# Tuning a minibinder against an archaeal OsmC-like protein

The starting design is a 94-residue minibinder that rests its first and fourth helices against a mostly helical patch of its target, an OsmC-like protein from Archaea.

Target sequence: MKVSFKFDPDTGFISDDEKSPVSIKNSIINNDSHHSPTELLMLAMGSCTSDDVLNILKKMRQNVKNYRCEIEGEKRDEHPRILRYAVIHYIFEGDIDPESARKAIELSLEKYCSVSIMAKRGGVDVSYYYTINNIDYH

Starting binder: NHNGFLHIAVLLSDGEDDQVQAALDEMEDPEDREFAEFLTREFLRFREARGGNVPEDLSDDAVAAYVKAADAYERGDDVAAVKAELQRQLRALQ

Computed backbone of the complex, before any changes:
């Protein structure tokens, strides 16, 4: 597996492998519309576990009609400013048993989501909650 | 370890049979492990009866039956009755 990026005078860092381009915020260009490296890590974490969860829920015959995911976190104040915590908010609409969703999420975060497991082993406090049809579950 | 049953079901559904023993070994309660071994045997029988080529939709139905059996076991339902019901459900799948 190989990824690459280059410095572009207009966008800063931009991926230049043969996949859909990803723009990355850097201090020289300072483009606030691009994600920082830490924000890309949060998106990778959220998308990694979301893929597991949606696949597991499909196997459990849960009907997910719409899905989104929000990830909130904060860097520590001192260098290295690693991510101190991340809260993953899974947001479902559909005919979904809340206990089935909990089991799928916990299985992903415990066994399958390599990105979140690497973050936890690196000292990130990873936690979650979820919403089904506008009802929150903790 | 309440996710052990679901973990094994997902491994079996994905054809990752070589990882199932490690998942069984992680189960600390011997009674839970024995029940998980029963669930594993029944899923493998279901798959073998169909020549090892189970359509995804039918495989998902088998996983749902497996999960229902695991949930009933975790509630404390009668184990013999849970086993018989799972076997009936898997035989009924086409």
């Amino acid at each position: 597996m190989k990824v690459s990026f280059k410095f572009d005078p207009d966008t800063g860092f931009i991926s230049d492998d043969e996949k859909s381009p990803v723009s990355i915020k850097n201090s020289i260009i300072n483009n606030d519309s691009h994600h920082s490296p830490t924000e890309l890590l949060m998106l990778a974490m959220g998308s990694c576990t979301s893929d597991d969860v949606l696949n597991i829920l499909k196997k459990m015959r849960q009907n997910v009609k719409n899905y989104r995911c929000e990830i909130e976190g904060e860097k520590r104040d001192e260098h290295p400013r690693i991510l101190r915590y991340a809260v993953i908010h899974y947001i479902f609409e559909g005919d979904i048993d809340p206990e089935s969703a909990r089991k799928a999420i916990e299985l992903s975060l415990e066994k399958y989501c390599s990105v979140s497991i690497m973050a936890k082993r690196g000292g990130v406090d990873v936690s979650y909650y979820y919403t089904i049809n506008n009802i929150d579950y903790h | 370890n309440h996710n052990g049953f679901l973990h094994i079901a997902v491994l079996l559904s994905d054809g990752e049979d070589d990882q199932v023993q490690a998942a069984l070994d992680e189960m600390e309660d011997p009674e839970d492990r024995e029940f998980a071994e029963f669930l594993t045997r029944e899923f493998l029988r279901f798959r073998e009866a169909r020549g090892g080529n189970v359509p995804e939709d039918l495989s998902d139905d088998a996983v749902a039956a497996y999960v229902k059996a695991a949930d009933a076991y975790e509630r404390g339902d009668d184990v013999a009755a849970v086993k018989a019901e799972l076997q009936r459900q898997l035989r009924a799948l086409q």

On binder helix 1, N3, L6, H7 and V10 cover a hydrophobic surface made of the target's I56, M60, L107 and Y112. Acidic binder residues, mostly on helix 4, pair with the positive charges around it: target K58, K59, R61, K103 and K111.

All structures and binding effects described here are computed predictions, not measurements. Each variant is built on and compared with the template, the best design so far.

## N3A + H7M + E26Q + E56M

This variant ranks far lower than the starting design. In the template, binder N3 and H7 lie against target L107, while E26 and E56 form salt bridges to target K111 and K58. Both charges are removed, which may contribute, but the variant cannot be placed reliably enough to read its contacts.

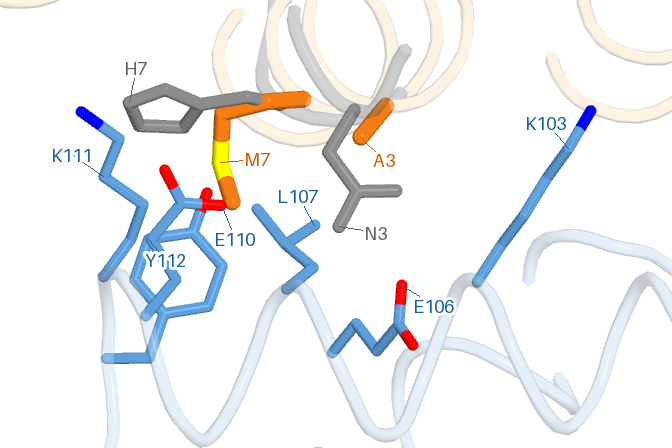
H7M and N3A overlaid on the template's pose near target L107, K111 and Y112, with old side chains gray, new ones orange and target residues blue. Here and below, any dashes link polar atoms that lie close in one sampled model; the text follows the consensus of the predictions, so the two can differ.

## L6M + E56P + D57H

Predicted affinity falls sharply. Binder L6 normally nestles among target I56, M60, K103 and L107, and the acids E56 and D57 hold target K58 and R61. No dependable binding mode emerges. Losing both acids is a plausible cause, as is putting a helix-disrupting proline into helix 4.

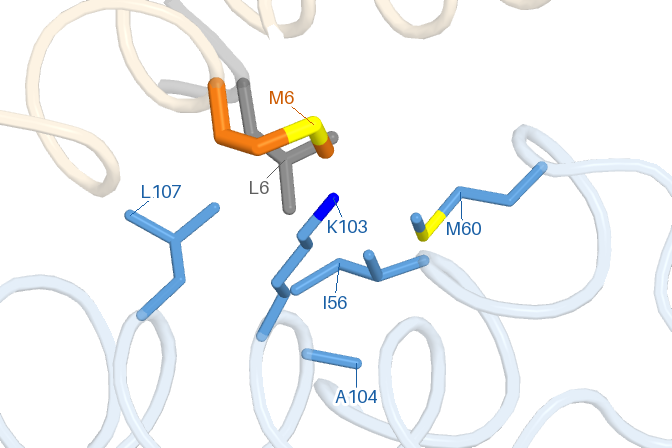
L6M among target I56, M60, K103 and L107.

## N3K + D57Y + D61Q

The result is expected to be a much weaker binder. Binder D57 and D61 both pair with target R61 in the template, and neither replacement is charged. N3K also brings a positive charge toward an already basic site. Poorer charge matching is a reasonable guess, although the new pose is uncertain.

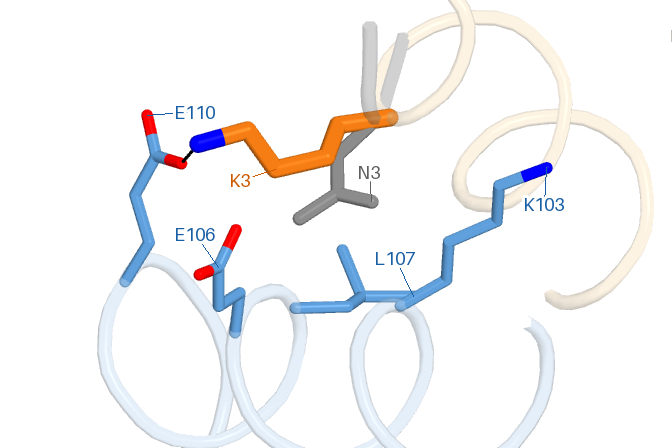
N3K near target K103, E106, L107 and E110.

## S13E + D14E

With these helix 1 mutations, the modelled interface deteriorates. Binder S13 hydrogen-bonds to target K59, and E13 makes a salt bridge there instead. However, E14 only brushes the lysine that D14 paired with, so the bridge has merely moved. On helix 4, D57 loses its bridge to target R61 and D60 its packing against target K59.

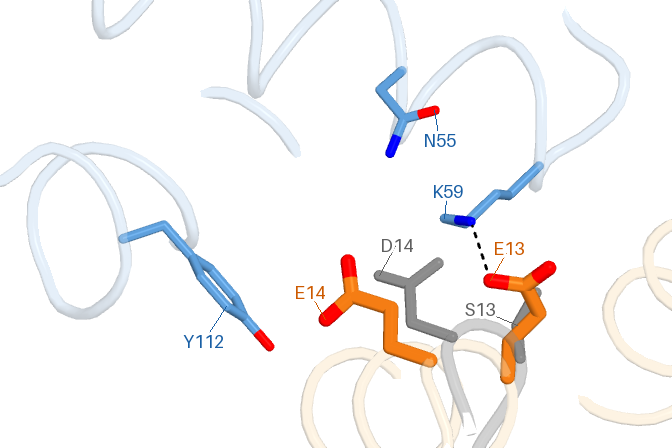
S13E and D14E beside target N55, K59 and Y112.

## D29R + V67D

This pair ranks higher and becomes the template. On helix 4, V67 leaned on target M60, whereas D67 forms a salt bridge with target K103, which binder E74 releases. Binder A64 picks up contact with M60, while L6 and S13 lose some packing. Loop position 29 makes no lasting contact before or after, so D67 is the likelier contributor, though it is not tested alone.

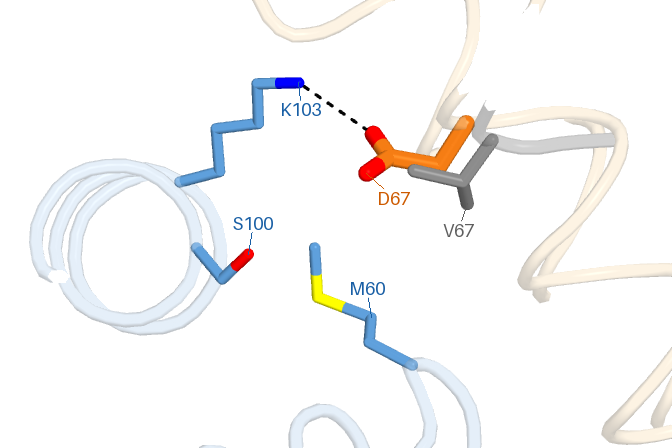
V67D with target M60, S100 and K103.

## N1Q + F5H + R50L + D60N

Here predicted affinity drops steeply. Of these binder residues, only D60 is firmly engaged, bridging to target K58, K59 and R61. N1 grazes the target, and F5 and R50 have no steady partner on it. The lost charge is an obvious suspect, but with four mutations and no trustworthy pose, the cause stays open.

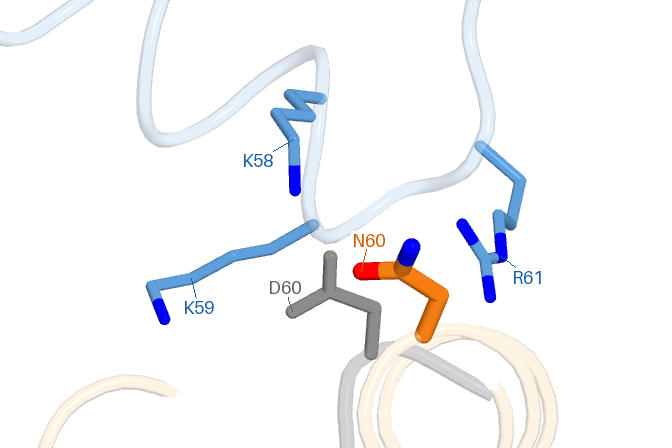
D60N overlaid on the template's pose beside target K58, K59 and R61.

## E28K + E42Q + D60N

The variant ranks about level with the template, which stays. Binder N60 gives up the aspartate's salt bridges but still rests against target K59, and binder S13 regains its packing there. Positions 28 and 42 lie outside the interface. The charge at binder position 60 therefore looks dispensable, unless the other mutations compensate.

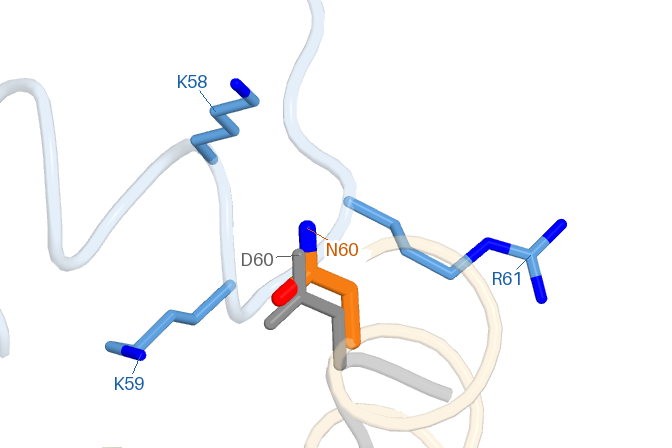
D60N next to target K58, K59 and R61.

## A9L + E42Q + D67S + D71T

The modelled interface deteriorates badly. Binder D67 and D71 both pair with target K103, while the neutral serine and threonine hardly reach the target. Binder E74 resumes its bridge to K103, but bridges to target K58 and R61 disappear. Since positions 9 and 42 make no steady contact, losing the helix 4 acids is the simplest explanation.

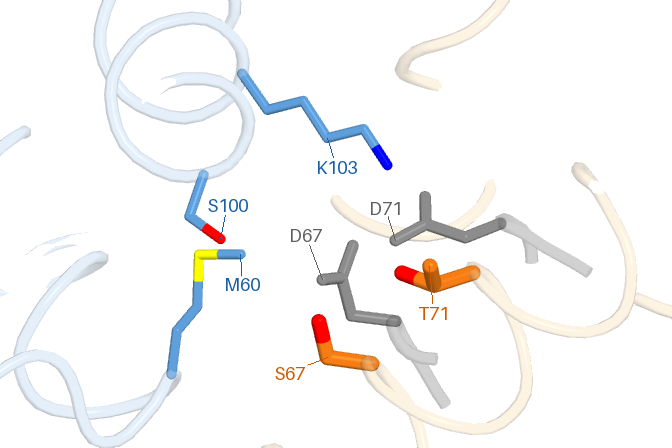
D67S and D71T near target M60, S100 and K103.

## L6F + L11V + D67I

This combination ranks far lower. Binder L6 fits between target M60, K103 and L107, where phenylalanine may be too bulky, and isoleucine cannot replace D67's salt bridge to K103. Binder L11 only skims target Y112. These readings rest on the template, because the variant's placement is unresolved.

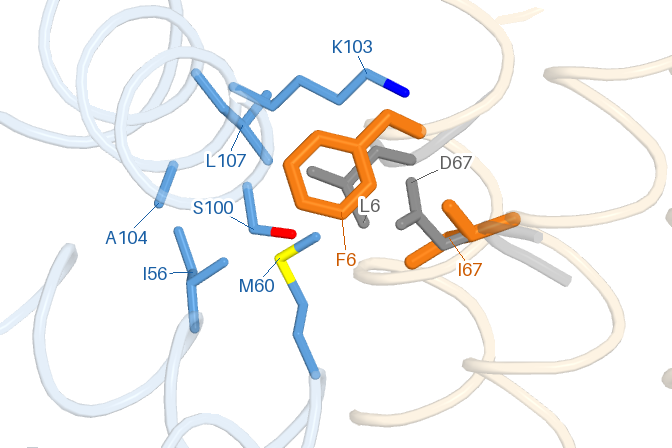
L6F and D67I with target I56, M60, K103 and L107.

## D25E + M27I + A64S

Predicted affinity is essentially unchanged, and the mutations are not kept. On helix 4, A64 touches target M60 and R61, whereas serine retains only R61. Binder D57 also loses its bridge to that arginine, and positions 25 and 27 remain uninvolved. A small polar side chain seems tolerable at 64.

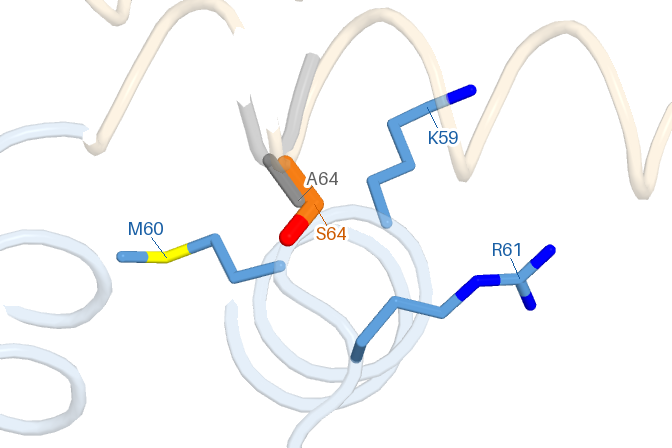
A64S beside target K59, M60 and R61.

## D14L + E56L

These two leucines are expected to make a far weaker binder. In the template, binder D14 pairs with target K59 and binder E56 with target K58. Leucine could lie along a lysine's carbon chain but cannot balance its charge. With no convincing pose left, at least one of these acids appears important.

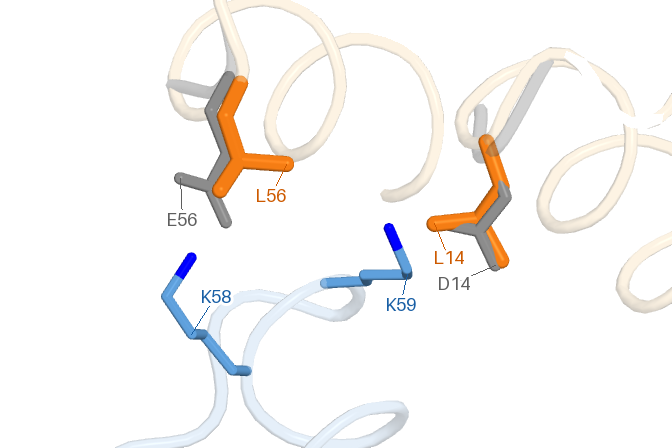
D14L and E56L overlaid on the template's pose by target K58 and K59.

## H2N + R50L + D60N

Predicted affinity rises, and all three mutations join the template. Binder N60 lies against target K59 and R61 without the former salt bridges. Positions 2 and 50 have no stable target contact before or after, so the contacts do not explain the gain. R50L and D60N also appeared with N1Q and F5H, which now look more suspect in that earlier drop.

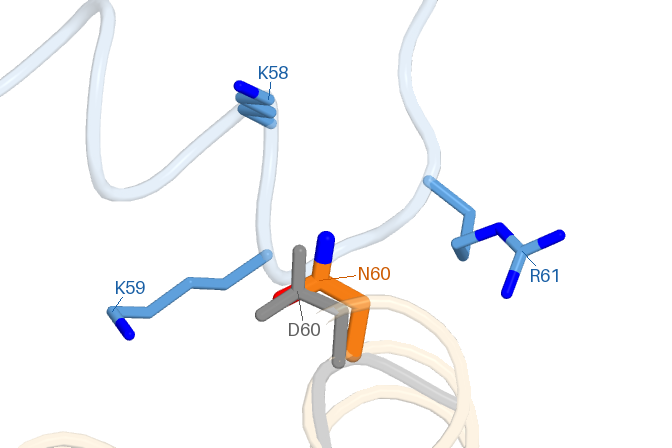
D60N with target K58, K59 and R61.

## N3M + E26D + D61V

This variant ranks lower. Binder M3 spreads across target E106, L107 and E110, but lacks N3's hydrogen bond to the backbone of target K103. On helix 2, D26 preserves the bridge to target K111. Binder V61 offers target R61 only packing, and D57 loses both its salt bridge and its backbone hydrogen bond to that arginine. The lost polar contacts may outweigh the added packing.

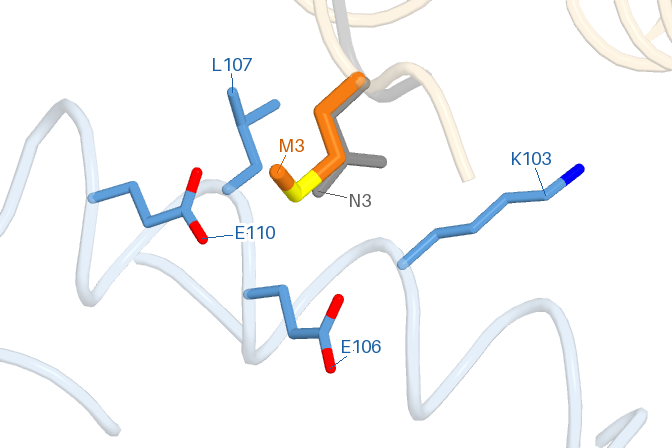
N3M alongside target K103, E106, L107 and E110.

## V63F + A64S + D67S

A weaker binder is expected from these helix 4 mutations. The larger F63 reaches target M60 as well as K59, but binder V10 loses its contact with K59. Position 64 stays marginal. S67 gives up the bridge to target K103, and E74 again steps in. Both variants containing D67S rank lower, suggesting that E74 is an inadequate substitute.

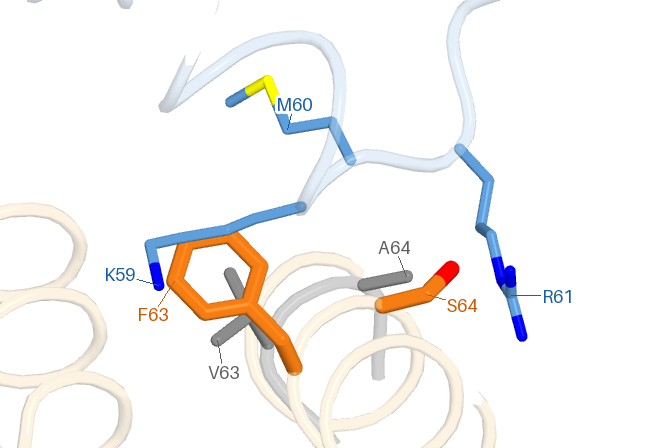
A64S and V63F near target K59, M60 and R61.

## A9L + E31K + Y66S + D77E

The design ranks higher and takes over as the template. None of these binder positions holds a steady contact with the target, before or after. Elsewhere, binder S13 gains packing against target K59, and N3 loses its hydrogen bond to the target backbone. An indirect effect on how the binder's helices settle is possible, but the contacts offer no clear reason.

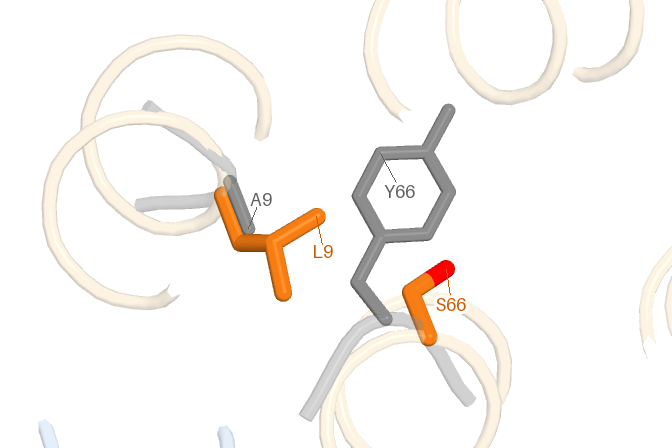
A9L and Y66S, with no target residue close enough to draw.

## L6V + L11W + D67R

Predicted affinity falls a long way. Valine shortens binder L6, which reaches target M60, K103 and L107, while tryptophan adds bulk near target Y112. D67R puts a positive charge where an acid paired with target K103. Any of these could hurt, and there is no reliable pose to tell them apart.

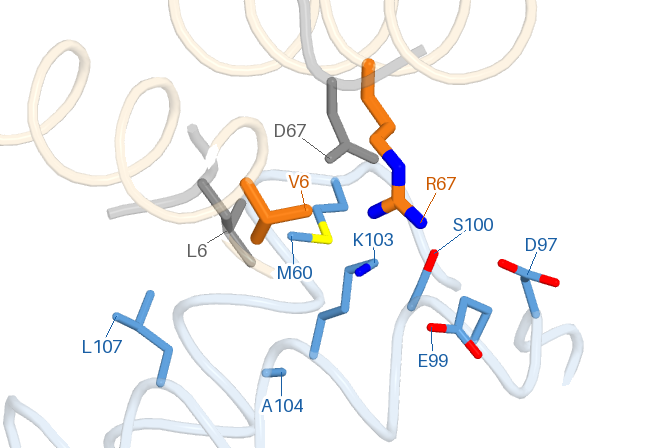
L6V and D67R with target M60, S100, K103 and L107.

## L11Y + E26R + D61P

This set ranks much lower than the template. E26R reverses the charge facing target K111, and D61P removes a partner of target R61 while possibly distorting helix 4. L11Y enlarges a residue at the edge of the interface. The variant has no well-defined placement, so these remain inferences.

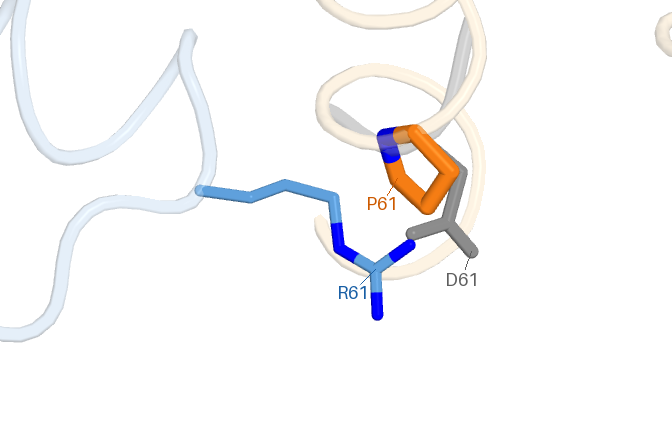
D61P beside target R61.

## The final design and what this target wants

The best design carries H2N + A9L + D29R + E31K + R50L + D60N + Y66S + V67D + D77E. It ranks far higher than the start, and its interface is predicted with confidence.

Final binder: NNNGFLHILVLLSDGEDDQVQAALDEMERPKDREFAEFLTREFLRFREALGGNVPEDLSNDAVAASDKAADAYERGEDVAAVKAELQRQLRALQ

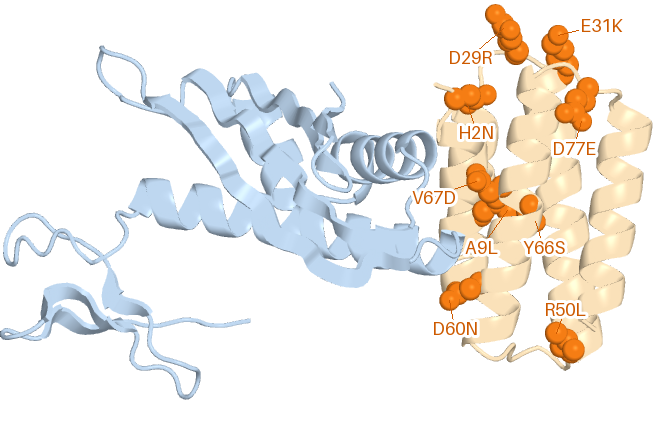
The final complex, with the target pale blue, the binder pale orange and side chains that differ from the start as orange spheres.

The predictions favor keeping the original packing face of helix 1: N3 against target L107, L6 between target M60 and L107, H7 against target K111 and Y112, and V10 on target I56. Leucine seems well sized for position 6, since variants with methionine, phenylalanine or valine all rank far lower, though each carries other mutations. On helix 4, compact V63 and A64 complete the packing.

Around that core, the models prefer acids facing the target's basic residues: binder D14 for K59, supported by S13, then E26 for K111, E56 for K58, D57 and D61 for R61, and D67 and D71 for K103. Binder position 60 is an exception, where neutral asparagine serves. The changes to avoid, as far as these grouped mutations show, are stripping several acids at once, reversing their charge, trading them for hydrophobic side chains and placing proline in helix 4.